Engineer: The target is a TonB C-terminal domain-containing protein from Sphingomonadales.

Target sequence: MSRLAALLLMTGGFTAPAPPPQQTATIDWSSLPDLPYRAPPRLSRDMHDFAFREARSRSCPIADPNSGQWRMQVDIAVLVDGSGVVRVAVPRAIDCPTVEQYAAGLATAFAQNNLLPRESRTPQWYRTSLSFAWPQ

Starting binder: DEEDWLKKDKLYFFFNFFNQIDYYRDSNDKRFLPNDSDEFLELLDEVLKIGSKIYKMYVNGPYDGSELDSLLDQFIDLAIPLYKYLESQ

Co-folded model of the target and the binder:
């Protein structure tokens, strides 16, 4: 068995089924509950600047070229277990892989020790969004 | 300072993508098992090797900031085509 197949086939005993990343196209994003932040996060100027520079260097699509302002919103599906730990964050595909993954990483960090109590003891999927704009 | 902040931003990409690969591997999801692309297998191997080096460097600190930044750039450049391939499956 190839080393890659062993890596991808390694069974992980996790307690709840979770949609794989390729199911993102089939996720009904409007039906996901909002991620219940205790303190709503704010993007810093440096975070906006990084996203803009990555999008520009990778030639990502421009959402509103006529305004003279670059904008990009990334929807992120976040799997949170019963103890409030983020298990995985899957960004919605918007043809900008660098900003997609960056936004998912930020959403995970913003959720750390920052979620309101939830009633479910099983892992559950939530939705959050980050909106980047430049210049600020 | 601004250089330190830029490295931190690249680490957000790194940690999320690296964790995403681990999650898919642990979930035993057949849709993320490429069937026989040697090209994909080589790309994944290279991404994992660089990722492991970054992780060890970050966790074990202290580290050279220029070396970390260079490895993060390499990781991102390799991760993009891998991510696009996984999306196409």

Analyst: Every structure and shift in binding here is a computed prediction, not a measurement.

Engineer: Do p.Phe17Leu and p.Arg31Glu strengthen the starting binder's hold on the target?

Analyst: No, predicted binding gets much weaker, with no reliable pose. In the binder's first helix, Phe17 rests against target Gln101, while Arg31 has no steady partner. Leucine may cover less surface than the ring, but the two changes cannot be separated.

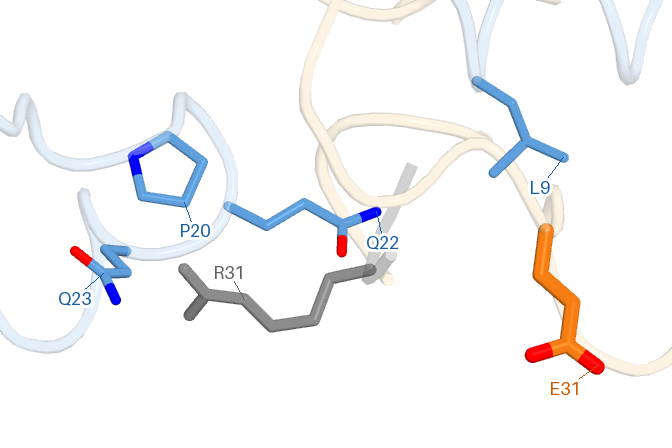
p.Arg31Glu overlaid on the earlier pose near target Pro20, Gln22 and Gln23, with the old side chain gray, the new one orange and target residues blue. These views use one predicted model apiece and draw its polar contacts as dashes; only those that persist from model to model count as bonds in the text.

Engineer: Do p.Asp9Val, p.Tyr23Met, p.Asp26Leu and p.Ser27Met disrupt association?

Analyst: Yes, severely in the prediction, and the pose becomes uncertain. Binder Asp9 lies against target Phe50 and hydrogen-bonds to target Tyr102, a bond valine's side chain cannot make. Binder Tyr23 covers target Leu79 and Val88. Either loss could matter; the other changed positions have no stable contacts.

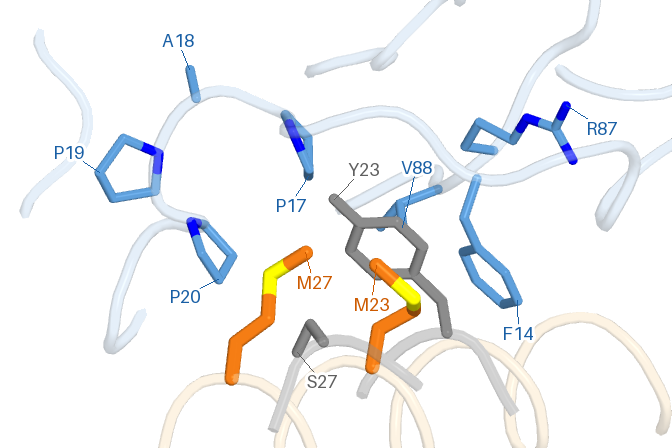
p.Tyr23Met and p.Ser27Met near target Pro19, Arg87 and Val88.

Engineer: Do p.Tyr23Phe, p.Phe32Tyr, p.Leu41Ala and p.Glu87Lys raise, lower or preserve binding?

Analyst: They preserve predicted binding, in a shifted pose, so the starting design remains the template. Binder Phe23 still covers target Leu79 and Val88, suggesting the hydroxyl is dispensable. Binder Tyr32 reaches the target's Pro19 to Pro21 stretch, and binder Lys87 turns a like-charge encounter with target Glu100 into a salt bridge. These contacts bring no net gain.

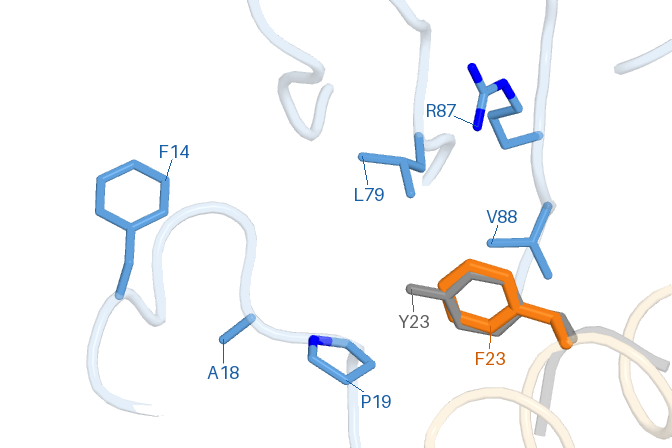
p.Tyr23Phe beside target Leu79, Arg87 and Val88.

Engineer: Will p.Asp9Trp, p.Phe17Asn, p.Ser27Leu and p.Glu87His let the binder engage more strongly?

Analyst: No, far less strongly in the model, with no dependable placement. Tryptophan replaces the small acid bonded to target Tyr102, and asparagine removes the ring against target Gln101. Crowding and lost packing are both plausible.

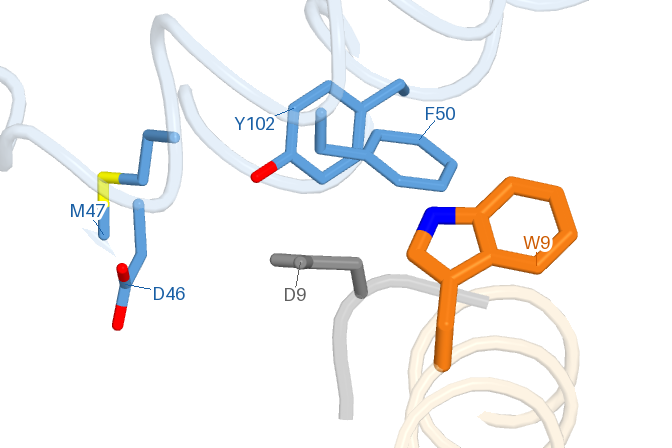
p.Asp9Trp near target Asp46, Phe50 and Tyr102.

Engineer: What is your verdict on p.Tyr24Val, p.Asp29Ser, p.Arg31Glu and p.Leu41Lys?

Analyst: Very unfavourable; predicted binding goes down. The pose shifts, binder position 24 loses its slight touch on target Val90, and binder Phe17 gains a backbone hydrogen bond to target Gln101. The other changed residues have no steady contacts before or after, so the interface hardly explains the drop.

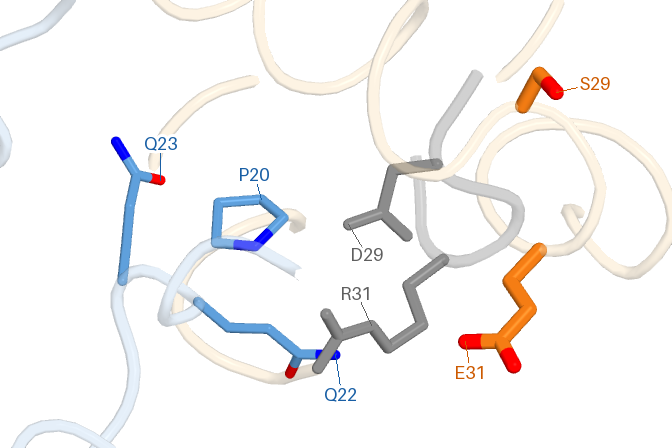
p.Arg31Glu and p.Asp29Ser near target Pro20, Gln22 and Gln23.

Engineer: Is the variant with p.Tyr23Gln, p.Tyr24Leu, p.Arg25Asn and p.Asn28Gln stronger or weaker than the template?

Analyst: Much weaker, as modelled. Binder Gln23 only grazes target Arg87 and Val88, where tyrosine covered the Leu79 and Val88 patch. In the shifted pose, binder Leu24 meets target Pro21 and binder Gln20 bonds to the backbone of target Ala89. Those gains may not offset uncovering a hydrophobic patch.

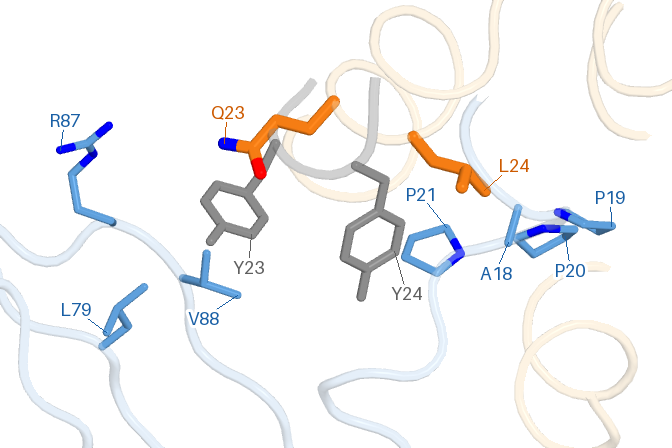
p.Tyr23Gln and p.Tyr24Leu near target Pro21, Leu79 and Val88.

Engineer: Do p.Tyr12Asn and p.Arg31Leu strengthen the hold?

Analyst: No, predicted binding falls sharply and no clear pose emerges. Binder Tyr12 lies across target Tyr102, Gly105, Leu106 and Ala109, a largely nonpolar helical surface. A short, polar asparagine probably suits it poorly, though the change at 31 may contribute.

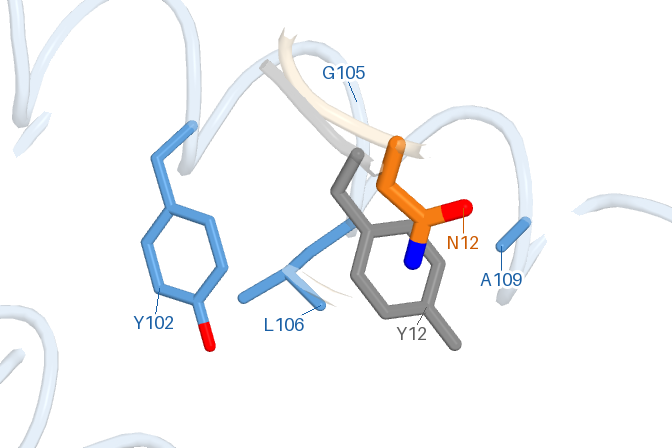
p.Tyr12Asn overlaid on the earlier pose beside target Tyr102, Gly105, Leu106 and Ala109.

Engineer: Do p.Asp9Lys, p.Asn28Asp, p.Tyr85Asn and p.Gln89Met disrupt association?

Analyst: Yes, the model shows heavy disruption and no settled pose. Of these binder residues, only Asp9 steadily contacts the target. Lysine reverses its charge and cannot accept a hydrogen bond from target Tyr102, a possible cause.

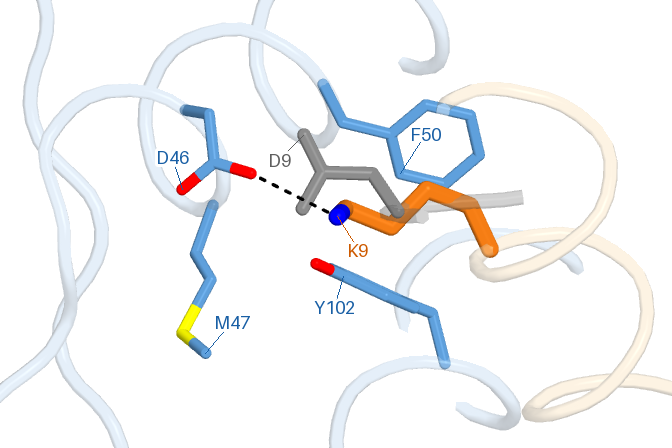
p.Asp9Lys near target Asp46, Phe50 and Tyr102.

Engineer: Do p.Tyr12Trp, p.Asn16Leu, p.Asp29Trp and p.Gln89Thr raise, lower or preserve binding?

Analyst: They lower predicted binding, and the binder docks differently. Binder Asn16 hydrogen-bonds to target Gln101 and the backbone of target Ala89; leucine loses both bonds. Binder Trp12 moves to target Thr11, Phe50 and Glu54, while binder Trp29 finds target Pro20, Gln22 and Gln23. Losing a polar anchor while adding bulk may explain the relocation.

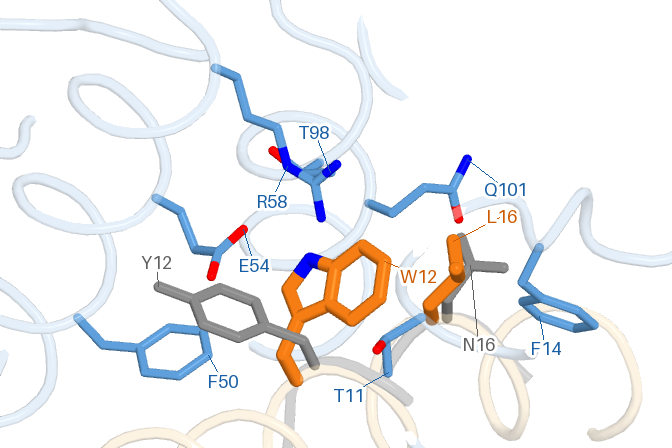
p.Tyr12Trp and p.Asn16Leu near target Phe50, Glu54 and Gln101, with the old binder overlaid on the new pose.

Engineer: Will p.Gln20Lys, p.Tyr24Asn, p.Leu33Met and p.Leu41Phe give stronger engagement?

Analyst: No, far weaker engagement is expected, with the pose unresolved. Binder Gln20 sits on target Val88 and hydrogen-bonds to target Gln101. Lysine would put a charge where a neutral amide fits, which may be costly. The other positions make little or no contact.

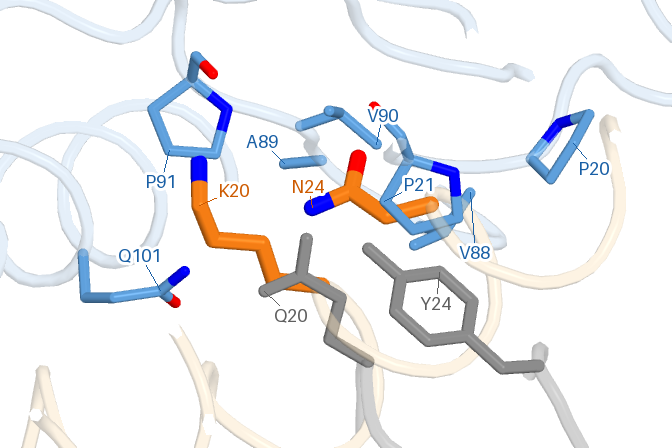
p.Gln20Lys and p.Tyr24Asn overlaid on the earlier pose near target Val88, Val90 and Gln101.

Engineer: What is your verdict on p.Asp29Leu and p.Arg31His?

Analyst: Strongly unfavourable for predicted binding. Neither original residue has a steady partner, and in the shifted pose binder Leu29 merely brushes target Pro20. The contacts do not account for this result.

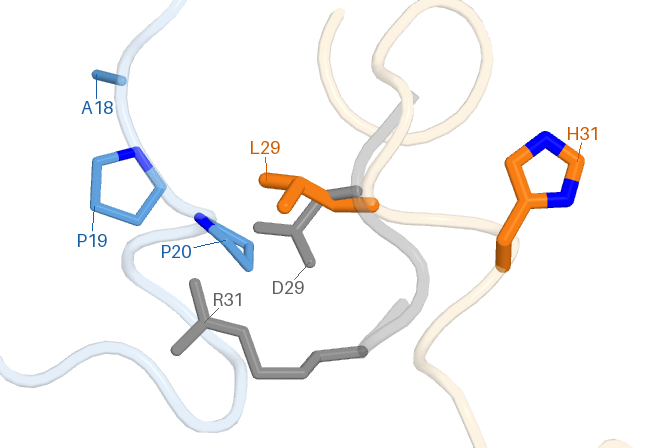
p.Arg31His and p.Asp29Leu near target Ala18, Pro19 and Pro20, with the old binder overlaid on the new pose.

Engineer: Is the p.Tyr24Val and p.Tyr83Phe variant stronger or weaker than the template?

Analyst: Much weaker by prediction, without a trustworthy pose. Tyr83, in the binder's third helix, packs against target Pro97 and hydrogen-bonds to target Glu100. Phenylalanine lacks the hydroxyl for that bond. However, p.Tyr24Val also appears in an earlier large loss, so the hydroxyl's importance remains uncertain.

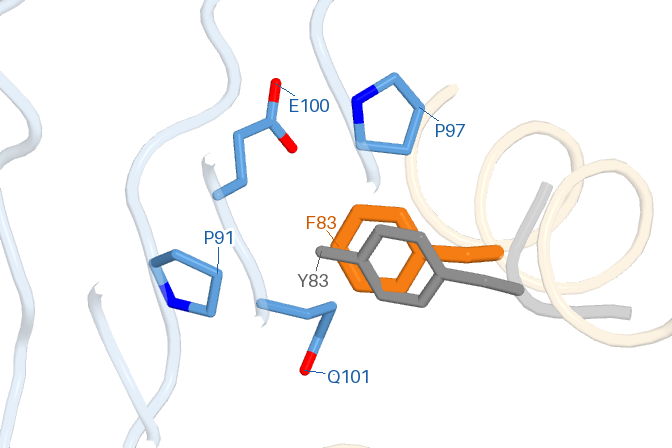
p.Tyr83Phe beside target Pro97, Glu100 and Gln101.

Engineer: Do p.Tyr12Ser and p.Phe32Leu strengthen the hold?

Analyst: No, computed binding weakens greatly, and the binder has no convincing placement. Binder Phe32 only skims target Leu8, so suspicion falls on position 12. Like asparagine, serine is probably too small and polar to cover target Tyr102 and Leu106.

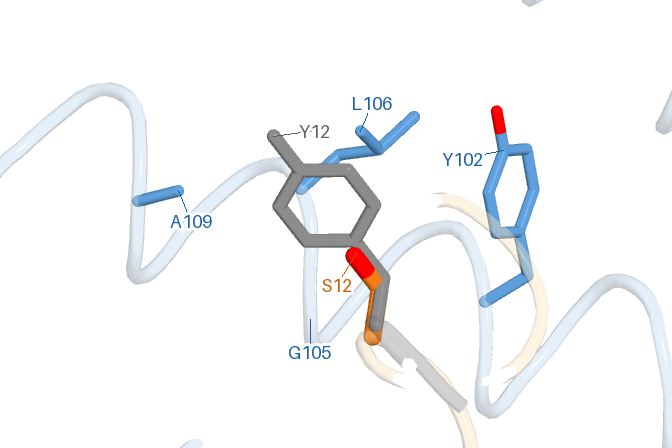
p.Tyr12Ser overlaid on the earlier pose beside target Tyr102, Gly105, Leu106 and Ala109.

Engineer: Do p.Glu2Thr, p.Trp5Phe, p.Phe13Val and p.Glu87Gln disrupt association?

Analyst: No, predicted association improves, and this becomes the template. With a shift in pose, binder position 13 moves from target Thr98 and Gln101 to Phe50 and Tyr102, aromatic partners that suit valine. Binder Gln87 removes the like charge beside target Glu100. Binder Phe17 gains target Pro97 and a backbone bond to target Gln101.

There are costs: binder Phe5 loses tryptophan's hydrogen bond to target Asp46, and binder Tyr23 leaves target Leu79. Better seating and less repulsion may outweigh them, but no change can be credited alone.

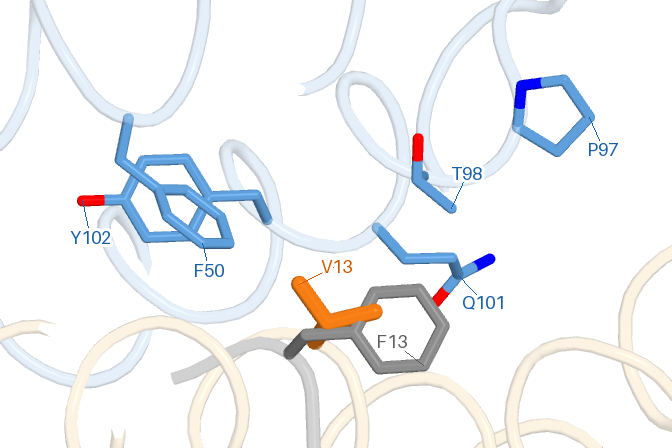
p.Phe13Val among target Phe50, Thr98, Gln101 and Tyr102.

Engineer: Do p.Asp26Arg and p.Arg31Tyr raise, lower or preserve binding?

Analyst: They lower predicted binding steeply and leave the pose in doubt. Binder Asp26 just reaches target Met1 and Leu4, and binder Arg31 has no lasting contact, which offers little explanation. Every variant so far that replaces Arg31 fares badly, though always alongside other changes.

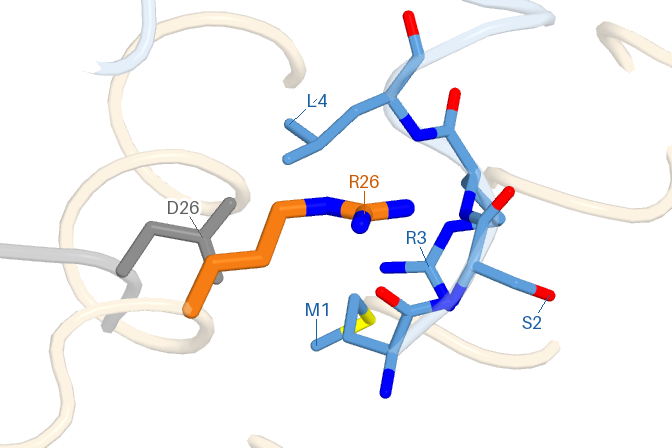
p.Asp26Arg overlaid on the earlier pose near target Met1, Arg3 and Leu4.

Engineer: Will p.Tyr12Ile and p.Asp77Glu let the binder engage more strongly?

Analyst: Yes, more strongly in the prediction, and both enter the template. Binder Ile12 keeps target Tyr102 and Leu106 and regains Gly105, suggesting that hydrophobic cover matters more here than a ring. Binder Glu77 retains the salt bridge to target Arg58 with a longer reach.

As the pose shifts, binder Asn16, Gln20 and Tyr83 gain packing against target Gln101, Val88 and Glu100 respectively, while binder Lys10 leaves target Phe50. Either change could be responsible.

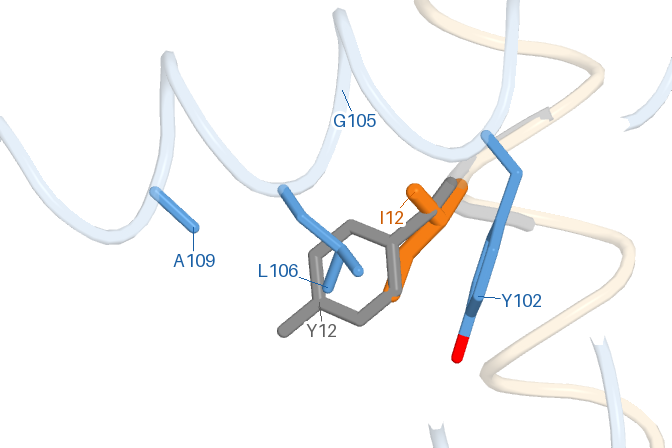
p.Tyr12Ile beside target Tyr102, Gly105, Leu106 and Ala109.

Engineer: What is your verdict on p.Asn16Met, p.Phe17Trp, p.Ile80Met and p.Gln87Pro?

Analyst: Very unfavourable; predicted binding drops and no firm pose remains. Methionine gives up binder Asn16's bonds to target Ala89 and Gln101. Proline removes binder Gln87's bond to target Glu100, present in this template, and may distort the third helix. The other changes reshape the packing around target Pro97.

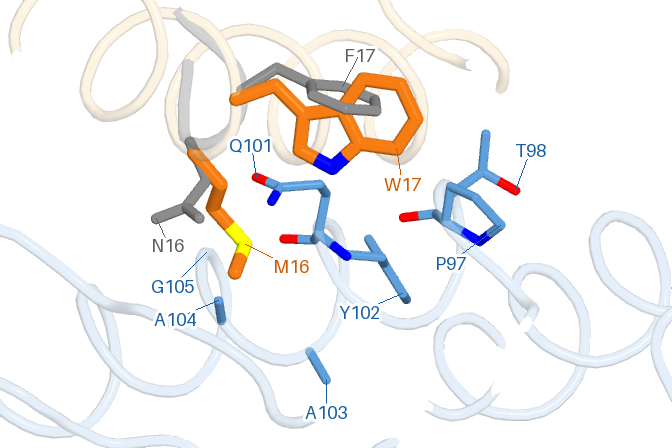
p.Asn16Met and p.Phe17Trp overlaid on the earlier pose near target Pro97, Gln101 and Gly105.

Engineer: Is the p.Phe17Asp and p.Ile80Thr variant stronger or weaker than the template?

Analyst: Far weaker, as computed, with no credible pose. Binder Phe17 and Ile80 both press against target Pro97, so smaller, polar replacements probably strip its hydrophobic cover. Leucine, asparagine and tryptophan at 17 also accompany large losses, hinting that phenylalanine's shape matters.

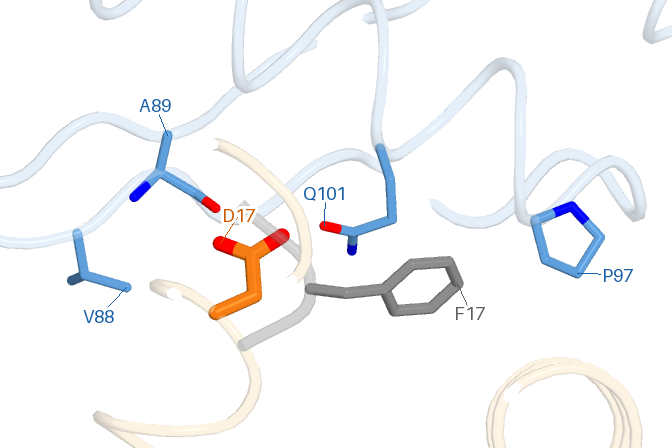
p.Phe17Asp overlaid on the earlier pose near target Val88, Pro97 and Gln101.

Engineer: Which design comes out best overall?

Analyst: The template carrying p.Glu2Thr, p.Trp5Phe, p.Tyr12Ile, p.Phe13Val, p.Asp77Glu and p.Glu87Gln. It is predicted to bind far better than the start, with a confidently modelled interface.

Final binder: DTEDFLKKDKLIVFFNFFNQIDYYRDSNDKRFLPNDSDEFLELLDEVLKIGSKIYKMYVNGPYDGSELDSLLDQFIELAIPLYKYLQSQ

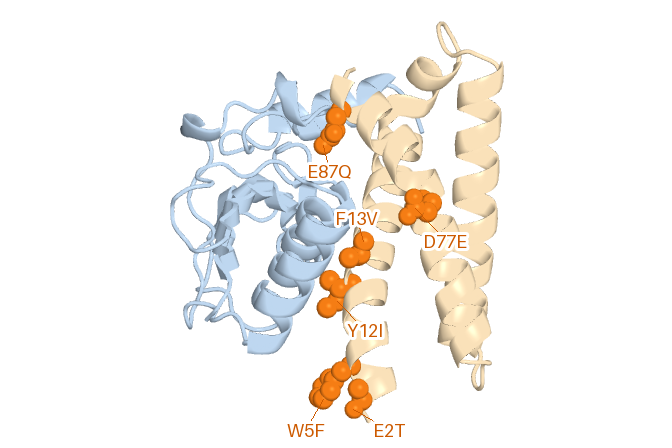
The whole final complex, with the target pale blue, the binder pale orange and side chains that differ from the start as orange spheres.

Engineer: What does this target want from a binder?

Analyst: The predictions favor hydrophobic packing interleaved with polar anchors. On the binder's first helix, compact Ile12 and Val13 cover the surface formed by target Phe50, Tyr102 and Leu106. Phe17 meets target Pro97 and Gln101, and an aromatic ring at 23 covers target Leu79 and Val88. Binder Asp9 bonds to target Tyr102, while the binder amides Asn16, Asn19 and Gln20 bond to target Gln101 or the backbone of target Arg87 and Ala89.

On the binder's third helix, they favor an acid at 77 for target Arg58, Ile80 and Lys84 against target Pro97, and Tyr83 and neutral Gln87 bonding to target Glu100.

They disfavor small polar residues at binder positions 12 and 17, replacing the anchors at 9, 16 and 20, and casual changes around 24 to 31 despite the sparse contacts there. Since changes always come in groups, each single-position preference remains an inference.